Substitutions in a minibinder against a viral reverse transcriptase domain

The starting design was a 64-residue, three-helix minibinder that laid its first helix against a helix and neighboring loops of its target, the reverse transcriptase domain of the Cestrum yellow leaf curling virus enzymatic polyprotein. All structures and binding effects described here were computed, not measured.

Target sequence: VRKGIIEESKSPHSAPAFYVENHNEIKRKKRRMVINYKALNKATIGNAHKLPRIDSILTKVKGSNWFSTLDAKSGYWQLRLHPQSKPLTAFSCPPQKHYQWNVLPFGLKQAPGIYQNFMDKNLEGLENFCLAYIDDILVFTNSSREEHLSKLLVVLERCKEKGLILSKKKAIIARQTIDFLGLTL

Starting design: MSKSEIKLGQVKFYIAFNSGDKKSAEKEAKELLKKLKESDKELYKEYKKKIKELLKEFFGDFDF

Structure prediction before any mutation:
């Protein structure tokens, strides 16, 4: 895989990588690479940016009558790593390839919090009608439908400014009831 | 064309645009602009200019 997502590494760090078959191997015949970051995760200590609590989300949206949801495409991979962090993500895959990530990889203990902070910064200033939970974005208003659509446009223009790529298929526009994070709102 | 219909058209355009789906963004833009041309020529000119610039910058040459 190329596109600036991984690169060759000279790092002394090396997490093991291996391939696994899809559950429906006959149907897809597709392998996925899995990287074991157990050692890096064990060595990592810290208070990563915390995810919002669900009860805080419910309190914040209470009283809203219009909702929309957006979803960031390829979530973590939209966040580029600082050059000093890249060697820490190095992994080895057979037969003798050694790579590191240019973007936020899956499997890191702190990845959800790092991504949440990235999303919060992207949407900074819009907290009165917008929140993110990892790659899910909720737009909420107590308003007319027209005003809700105006706020949604503000959010969409911010996503354009920040280069945040959305999933078109999963977008839900202007509903009075919506499912978000397994909750019916 | 109501203000809500205009805003919904803009929402659909920006969702398609932000997803990188050139075909869908062009479709939504053409639909919105066609309706605006018939109902509000000043907004039509304004939005056509803005949308044309966005599509050209992101997707390259575009004509509608």
């Amino acid at each position: 895989v190329r596109k600036g997502i991984i690169e060759e590494s000279k790092s002394p760090h090396s997490a093991p990588a291996f391939y696994v078959e899809n559950h429906n191997e006959i149907k897809r015949k597709k392998r996925r690479m899995v990287i074991n970051y157990k050692a890096l995760n064990k060595a990592t200590i810290g208070n990563a940016h915390k995810l919002p609590r669900i009860d805080s989300i419910l309190t914040k949206v209470k009283g809203s009558n219009w909702f929309s949801t957006l979803d960031a495409k390829s979530g973590y991979w939209q966040l580029r790593l600082h050059p000093q962090s890249k060697p820490l993500t190095a992994f080895s895959c057979p037969p003798q390839k050694h790579y590191q990530w240019n973007v936020l990889p899956f499997g890191l203990k702190q990845a959800p919090g790092i991504y949440q902070n990235f999303m919060d910064k992207n949407l900074e200033g819009l907290e009165n009608f917008c929140l993110a939970y990892i790659d899910d974005i909720l737009v909420f208003t107590n308003s007319s439908r027209e005003e809700h659509l105006s706020k949604l446009l503000v959010v969409l223009e911010r996503c354009k400014e920040k280069g945040l790529i959305l999933s078109k298929k999963k977008a839900i526009i202007a509903r009075q009831t919506i499912d978000f994070l397994g909750l019916t709102l | 064309m109501s203000k809500s219909e205009i805003k919904l058209g803009q929402v659909k355009f920006y969702i398609a645009f932000n997803s990188g789906d050139k075909k869908s963004a062009e479709k939504e833009a053409k639909e919105l602009l066609k309706k605006l041309k018939e109902s509000d020529k000043e907004l039509y000119k304004e939005y056509k200019k803005k949308i044309k610039e966005l599509l050209k910058e992101f997707f390259g040459d575009f004509d509608f």

Binder Val11, Tyr14 and Ile15 covered a nonpolar patch around target Leu153, Leu156 and Ile173. Target Arg145 and Glu146 lay toward one end of the site, and Lys160 and Lys168 toward the other. Each mutant was made from the running best, initially this design.

The first mutant combined Asn18Val and Ser19Trp at the end of helix 1. Asn18 had touched target Lys160 and hydrogen-bonded to the Leu156 and Leu166 backbones, while Ser19 met target Lys73 and Lys168. The predicted effect was negative. Val18 kept only Lys160, and Trp19 reached target Leu156, Cys159 and Leu166, apparently a poor exchange for the asparagine's hydrogen bonds.

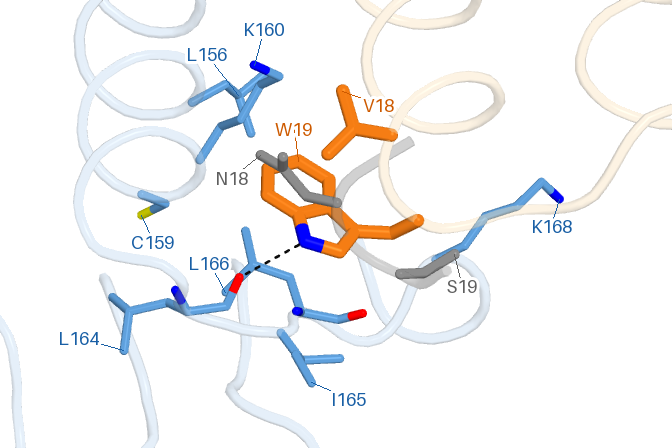
Asn18Val and Ser19Trp near target Leu156, Lys160 and Leu166, with old side chains gray, new ones orange and target residues blue. Throughout, dashed lines are the polar contacts of just the one model drawn; the description keeps to bonds found in a majority of the models.

Ala16Glu, at a residue grazing target Lys168, came with Asn18Tyr, at the same hydrogen-bonding asparagine. The pair was predicted to be severely damaging. No reliable binding pose emerged, so crowding by the ring was only a possible explanation.

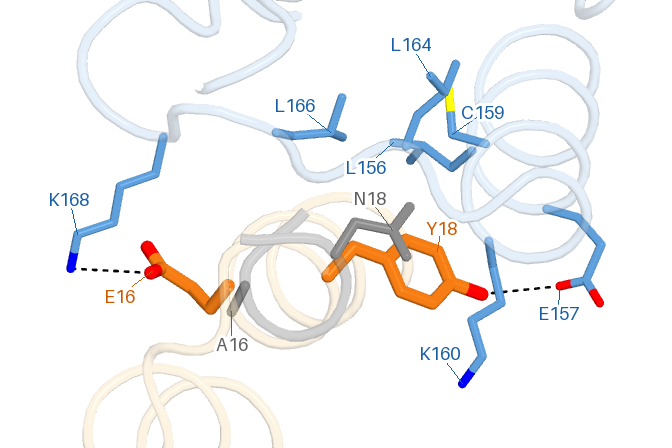
Ala16Glu and Asn18Tyr near target Leu156, Lys160 and Lys168.

Val11Met and Ile15Asp changed two helix 1 residues that both rested on target Leu156 and Ile173. This mutant was predicted to bind far worse. Its placement was uncertain, but burying an aspartate's charge in a nonpolar patch would probably be costly.

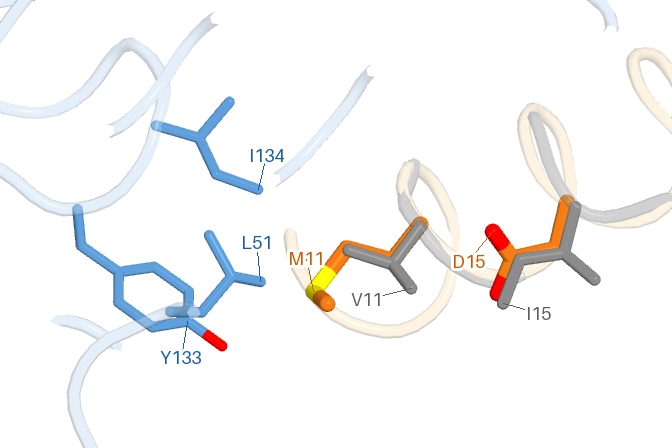
Val11Met and Ile15Asp with target Leu51, Tyr133 and Ile134, the old binder overlaid on the new pose.

Lys3Asn and Tyr14Lys replaced a lysine touching target Glu146 and a ring lying across target Leu153, Leu156 and Glu157. They were predicted to destabilize the complex greatly. The binder had no dependable pose, perhaps because lysine covered those leucines poorly.

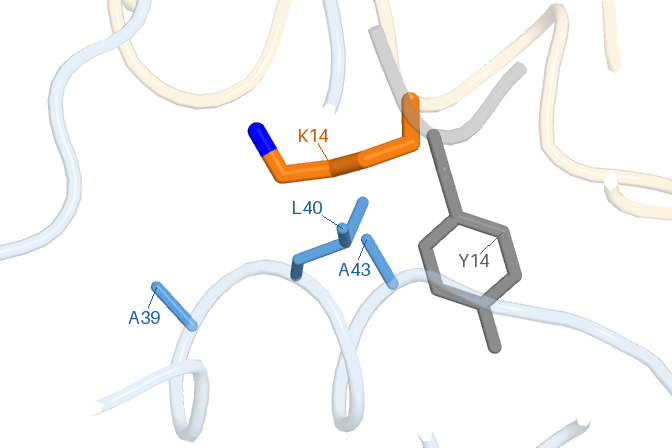
Tyr14Lys with target Ala39, Leu40 and Ala43, the old binder overlaid on the new pose.

Next, Gln10Trp altered a contact with target Leu153, and Asn18Phe replaced the side chain bonded to the target's Leu156 backbone. The predicted effect was strongly negative. Both mutants with a ring at position 18 lacked a trustworthy pose, suggesting limited room there, although neither isolated that change.

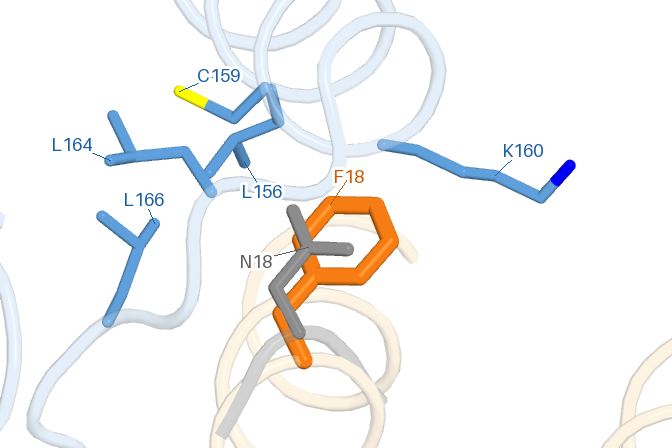
Asn18Phe near target Leu156, Cys159 and Leu166.

Tyr14Trp and Ile15Tyr enlarged two residues that shared target Leu156, with Ile15 also reaching Leu70, Ala171 and Ile173. Predicted binding was worse. Trp14 traded target Leu153 and Glu157 for Lys160, while Tyr15 lost Ile173 and hydrogen-bonded to the target backbone at Ser167 and Lys169. Those bonds seemingly did not repay the disturbed packing.

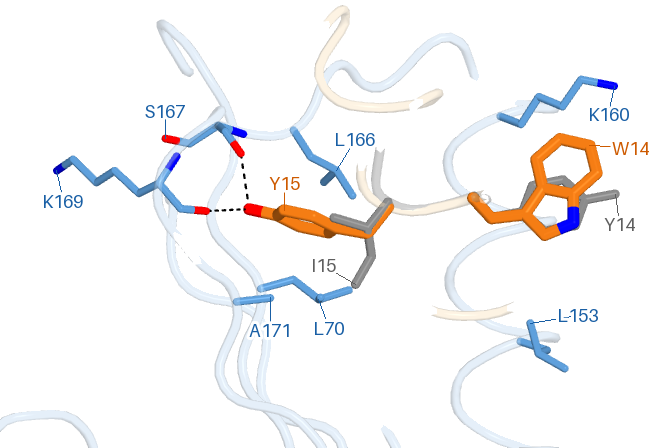
Tyr14Trp and Ile15Tyr near target Leu70, Lys160, Ser167 and Lys169.

Ser4Glu changed a helix 1 serine that skimmed target Arg145, Glu146 and Leu149, and Phe58Tyr changed a helix 3 residue without lasting target contact. The pair was predicted to be advantageous and became the running best. Glu4 formed a salt bridge with Arg145 while Tyr58 stayed unengaged, making charge pairing the likelier, though unproven, reason.

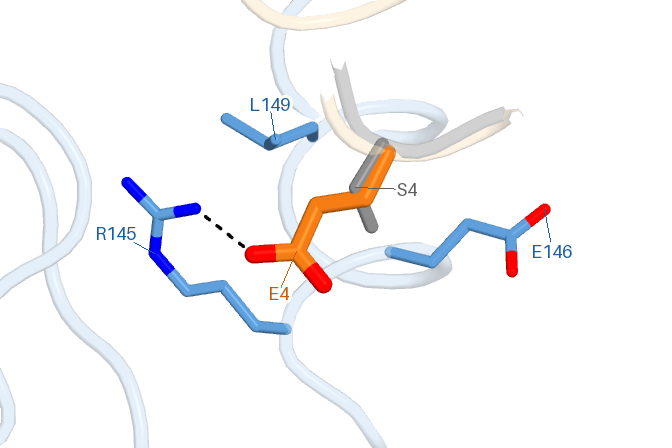
Ser4Glu near target Arg145, Glu146 and Leu149.

On that background, Leu8Glu replaced a contact with target Leu149, and Asn18Ile revisited the asparagine against target Leu156, Lys160 and Leu166. They were predicted to be tolerated, without gain, and were not kept. Glu8 paired with target Arg145, and Ile18 made nonpolar contacts in place of hydrogen bonds. Binder Lys50 lost its salt bridge to target Glu157, so gains and losses may have cancelled.

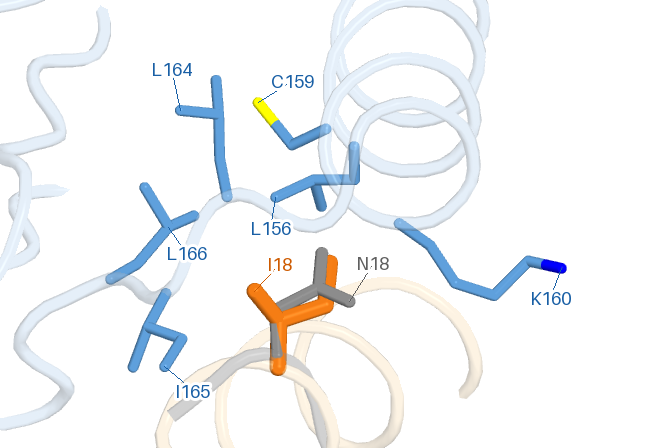
Asn18Ile near target Leu156, Lys160, Ile165 and Leu166.

Tyr14Met and Asn18Leu exchanged the ring on target Leu156 and Glu157 and the asparagine one turn along. This mutant was predicted to bind better and was carried forward. Both new side chains lay against target Leu156 and Lys160, and Leu18 retained the backbone hydrogen bond to target Leu166 that Val18 and Ile18 had lacked. Leucine, branching farther from the backbone, may have fitted better, though Met14 could share the credit.

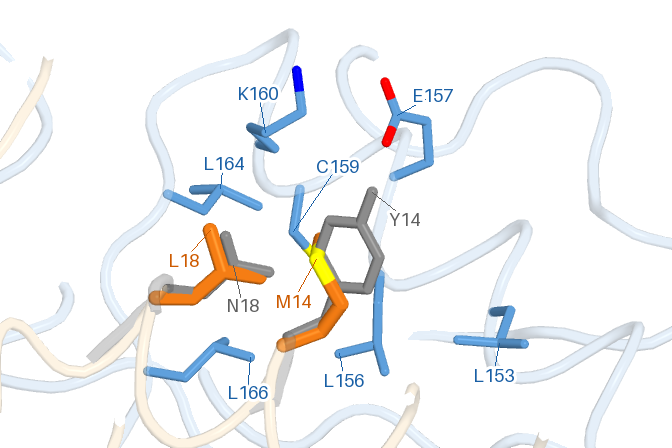
Tyr14Met and Asn18Leu near target Leu156, Lys160 and Leu166.

Lys3Leu, beside target Glu146, was paired with Lys27Phe, at a helix 2 position with no persistent target contact. The predicted effect was neutral, and the running best stood. Leu3 still touched Glu146 and Phe27 found no partner, suggesting that the charge at position 3 was dispensable.

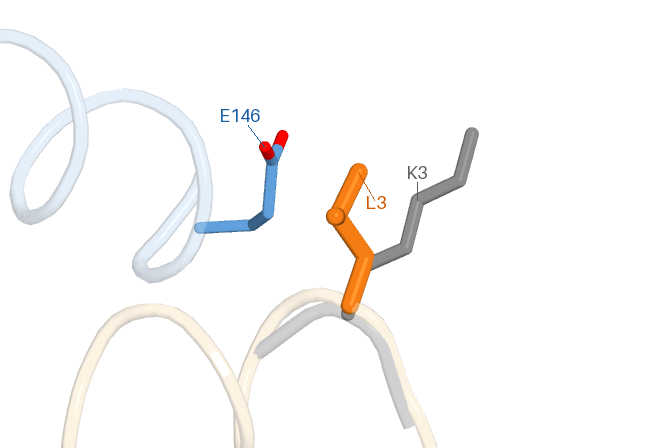
Lys3Leu beside target Glu146.

Lys3Leu, at the same Glu146 contact, then came with Leu54Ile, where helix 3 leaned on target Lys160. Together they were predicted to stabilize the complex, giving a new running best. Ile54 eased away from Lys160, binder Tyr58 gained contact with it, and binder Leu18 reached target Cys159. Since the earlier Lys3Leu mutant was neutral, this repacking seemed the more plausible cause.

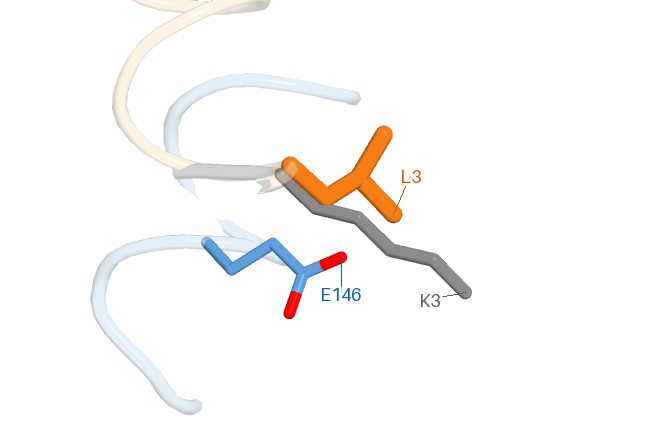
Lys3Leu with target Glu146.

Val11Ala shortened the valine seated among target Leu152, Leu153, Leu156 and Ile173, while Gly20Leu changed a loop residue without steady contact. The combination was predicted to be highly damaging. No credible pose remained; losing a flexible loop glycine may have compounded the loss of nonpolar surface.

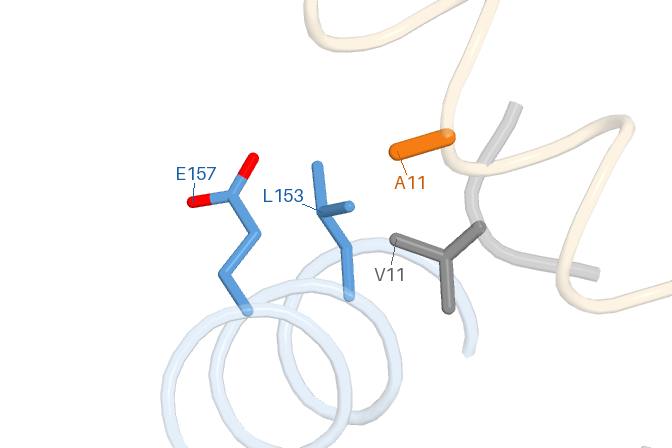
Val11Ala with target Leu153 and Glu157, the old binder overlaid on the new pose.

Ser24Gly removed a helix 2 side chain resting on target Lys168, and Phe64Val changed the terminal residue, which had no regular target partner. The predicted effect was negative. Gly24 hardly reached Lys168, and binder Tyr58 left target Lys160, although binder Ser19 gained hydrogen bonds to the target backbone. The contacts did not reveal which substitution was responsible.

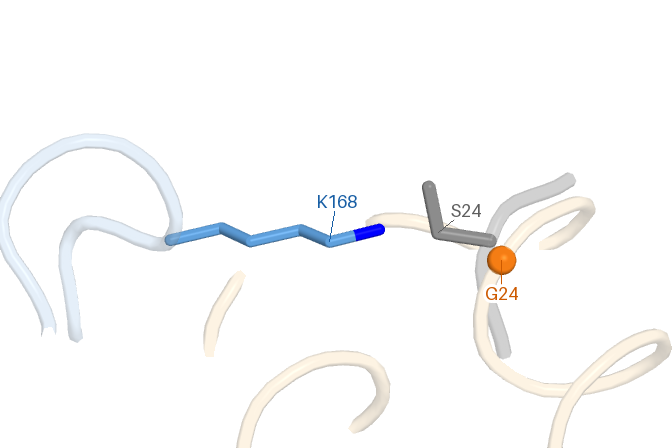
Ser24Gly beside target Lys168.

Gln10Met, on target Leu153, was tried with Ser39Ala, outside the interface in helix 2. Predicted binding was about the same, and neither was kept. Met10 still lay on Leu153, presumably doing the glutamine's job with a side chain of similar length.

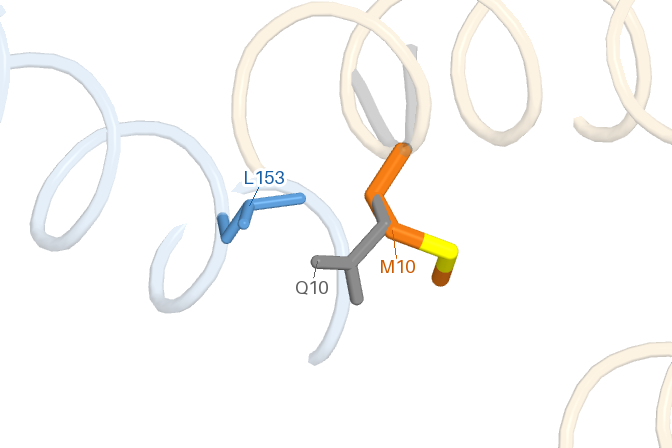
Gln10Met beside target Leu153.

Val11Ala, again among the target leucines and Ile173, was combined with Lys41Met, at a helix 3 position off the interface. The mutant was predicted to bind worse. Ala11 only brushed the leucines and lost Ile173, while Met41 added no contact, pointing to an underfilled patch.

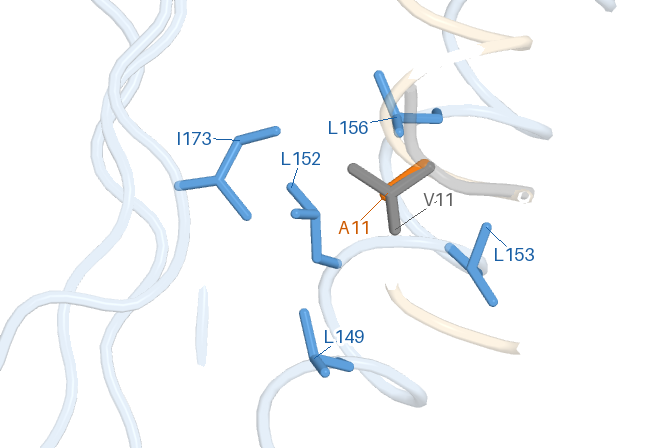
Val11Ala near target Leu152, Leu153, Leu156 and Ile173.

Lys7Leu replaced a helix 1 lysine that salt-bridged target Glu146 and hydrogen-bonded to Ser150, and Gln10Met again changed the Leu153 contact. The pair was predicted to be tolerated but did not displace the running best. Leu7 lay against target Glu146, Leu149, Ser150 and Leu153, so packing, or new polar bonds to target Lys168 elsewhere, may have offset the lost ones.

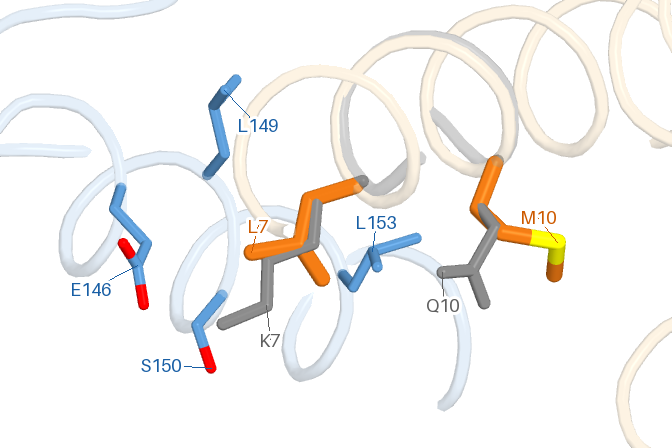
Lys7Leu and Gln10Met near target Glu146, Leu149, Ser150 and Leu153.

Lys12Gln, at a helix 1 residue just reaching target Ile173, accompanied Ser24Gly at the target Lys168 contact. The predicted effect was neutral, and they were left behind. Gln12 made no lasting contact, and binder Ser19 again bonded to the target backbone, perhaps compensating for looser packing on Lys168.

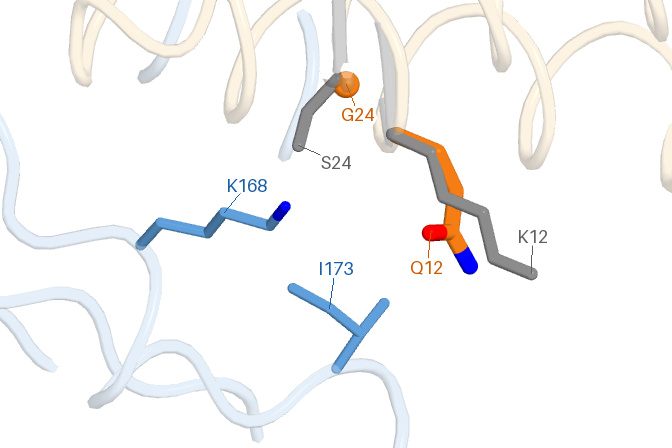
Lys12Gln and Ser24Gly near target Lys168 and Ile173.

Val11Ala and Ser24Gly together trimmed the residues facing the target's leucine patch and Lys168. They were predicted to destabilize the complex. Both new residues made only glancing contact. Every mutant containing Val11Ala had fared worse, whereas one with Ser24Gly had held level, so the valine was probably the greater loss.

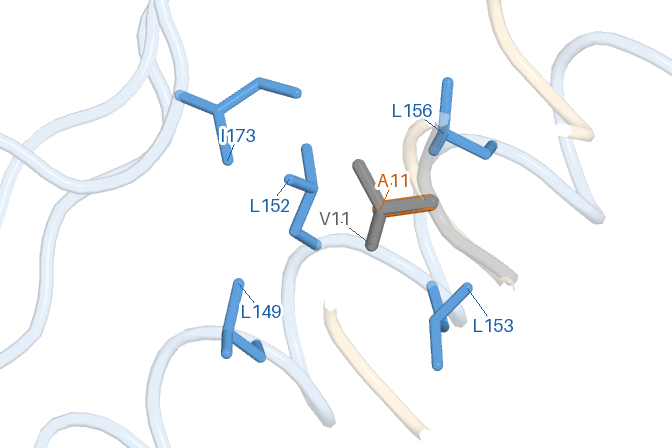
Val11Ala with target Leu149, Leu152, Leu153, Leu156 and Ile173.

The overall best carried Lys3Leu, Ser4Glu, Tyr14Met, Asn18Leu and Leu54Ile. It was predicted to bind far better than the start, with a confidently modelled interface.

Final design: MSLEEIKLGQVKFMIAFLSGDKKSAEKEAKELLKKLKESDKELYKEYKKKIKEILKEYFGDFDF

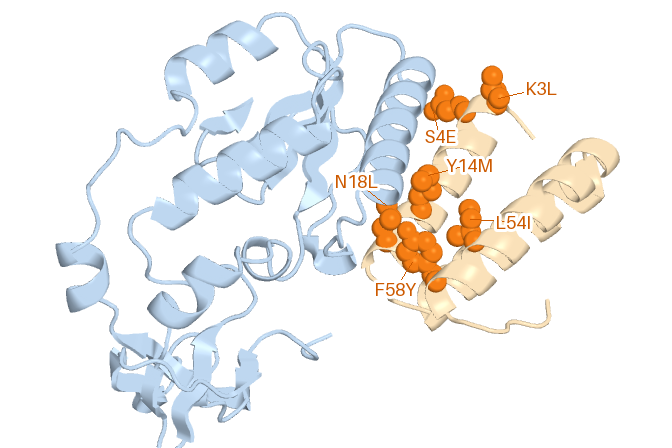
The final complex, with the target pale blue, the binder pale orange and the changed side chains as orange spheres.

The predictions favored a nonpolar stripe along binder helix 1, centered on target Leu156: valine at 11, methionine at 14, isoleucine at 15 and leucine at 18, with its backbone bonded to target Leu166. At the edges they favored glutamate at 4, facing target Arg145, and Ile54 with Tyr58 near target Lys160. Binder positions 3, 7 and 10 accepted either their original polar residues or leucine at 3 and 7 and methionine at 10. Substitutions always came in pairs, so individual preferences remain inferences, but the predictions argued against alanine at 11, a charge at 14 or 15, and bulkier aromatic side chains at 14, 15, 18 or 19.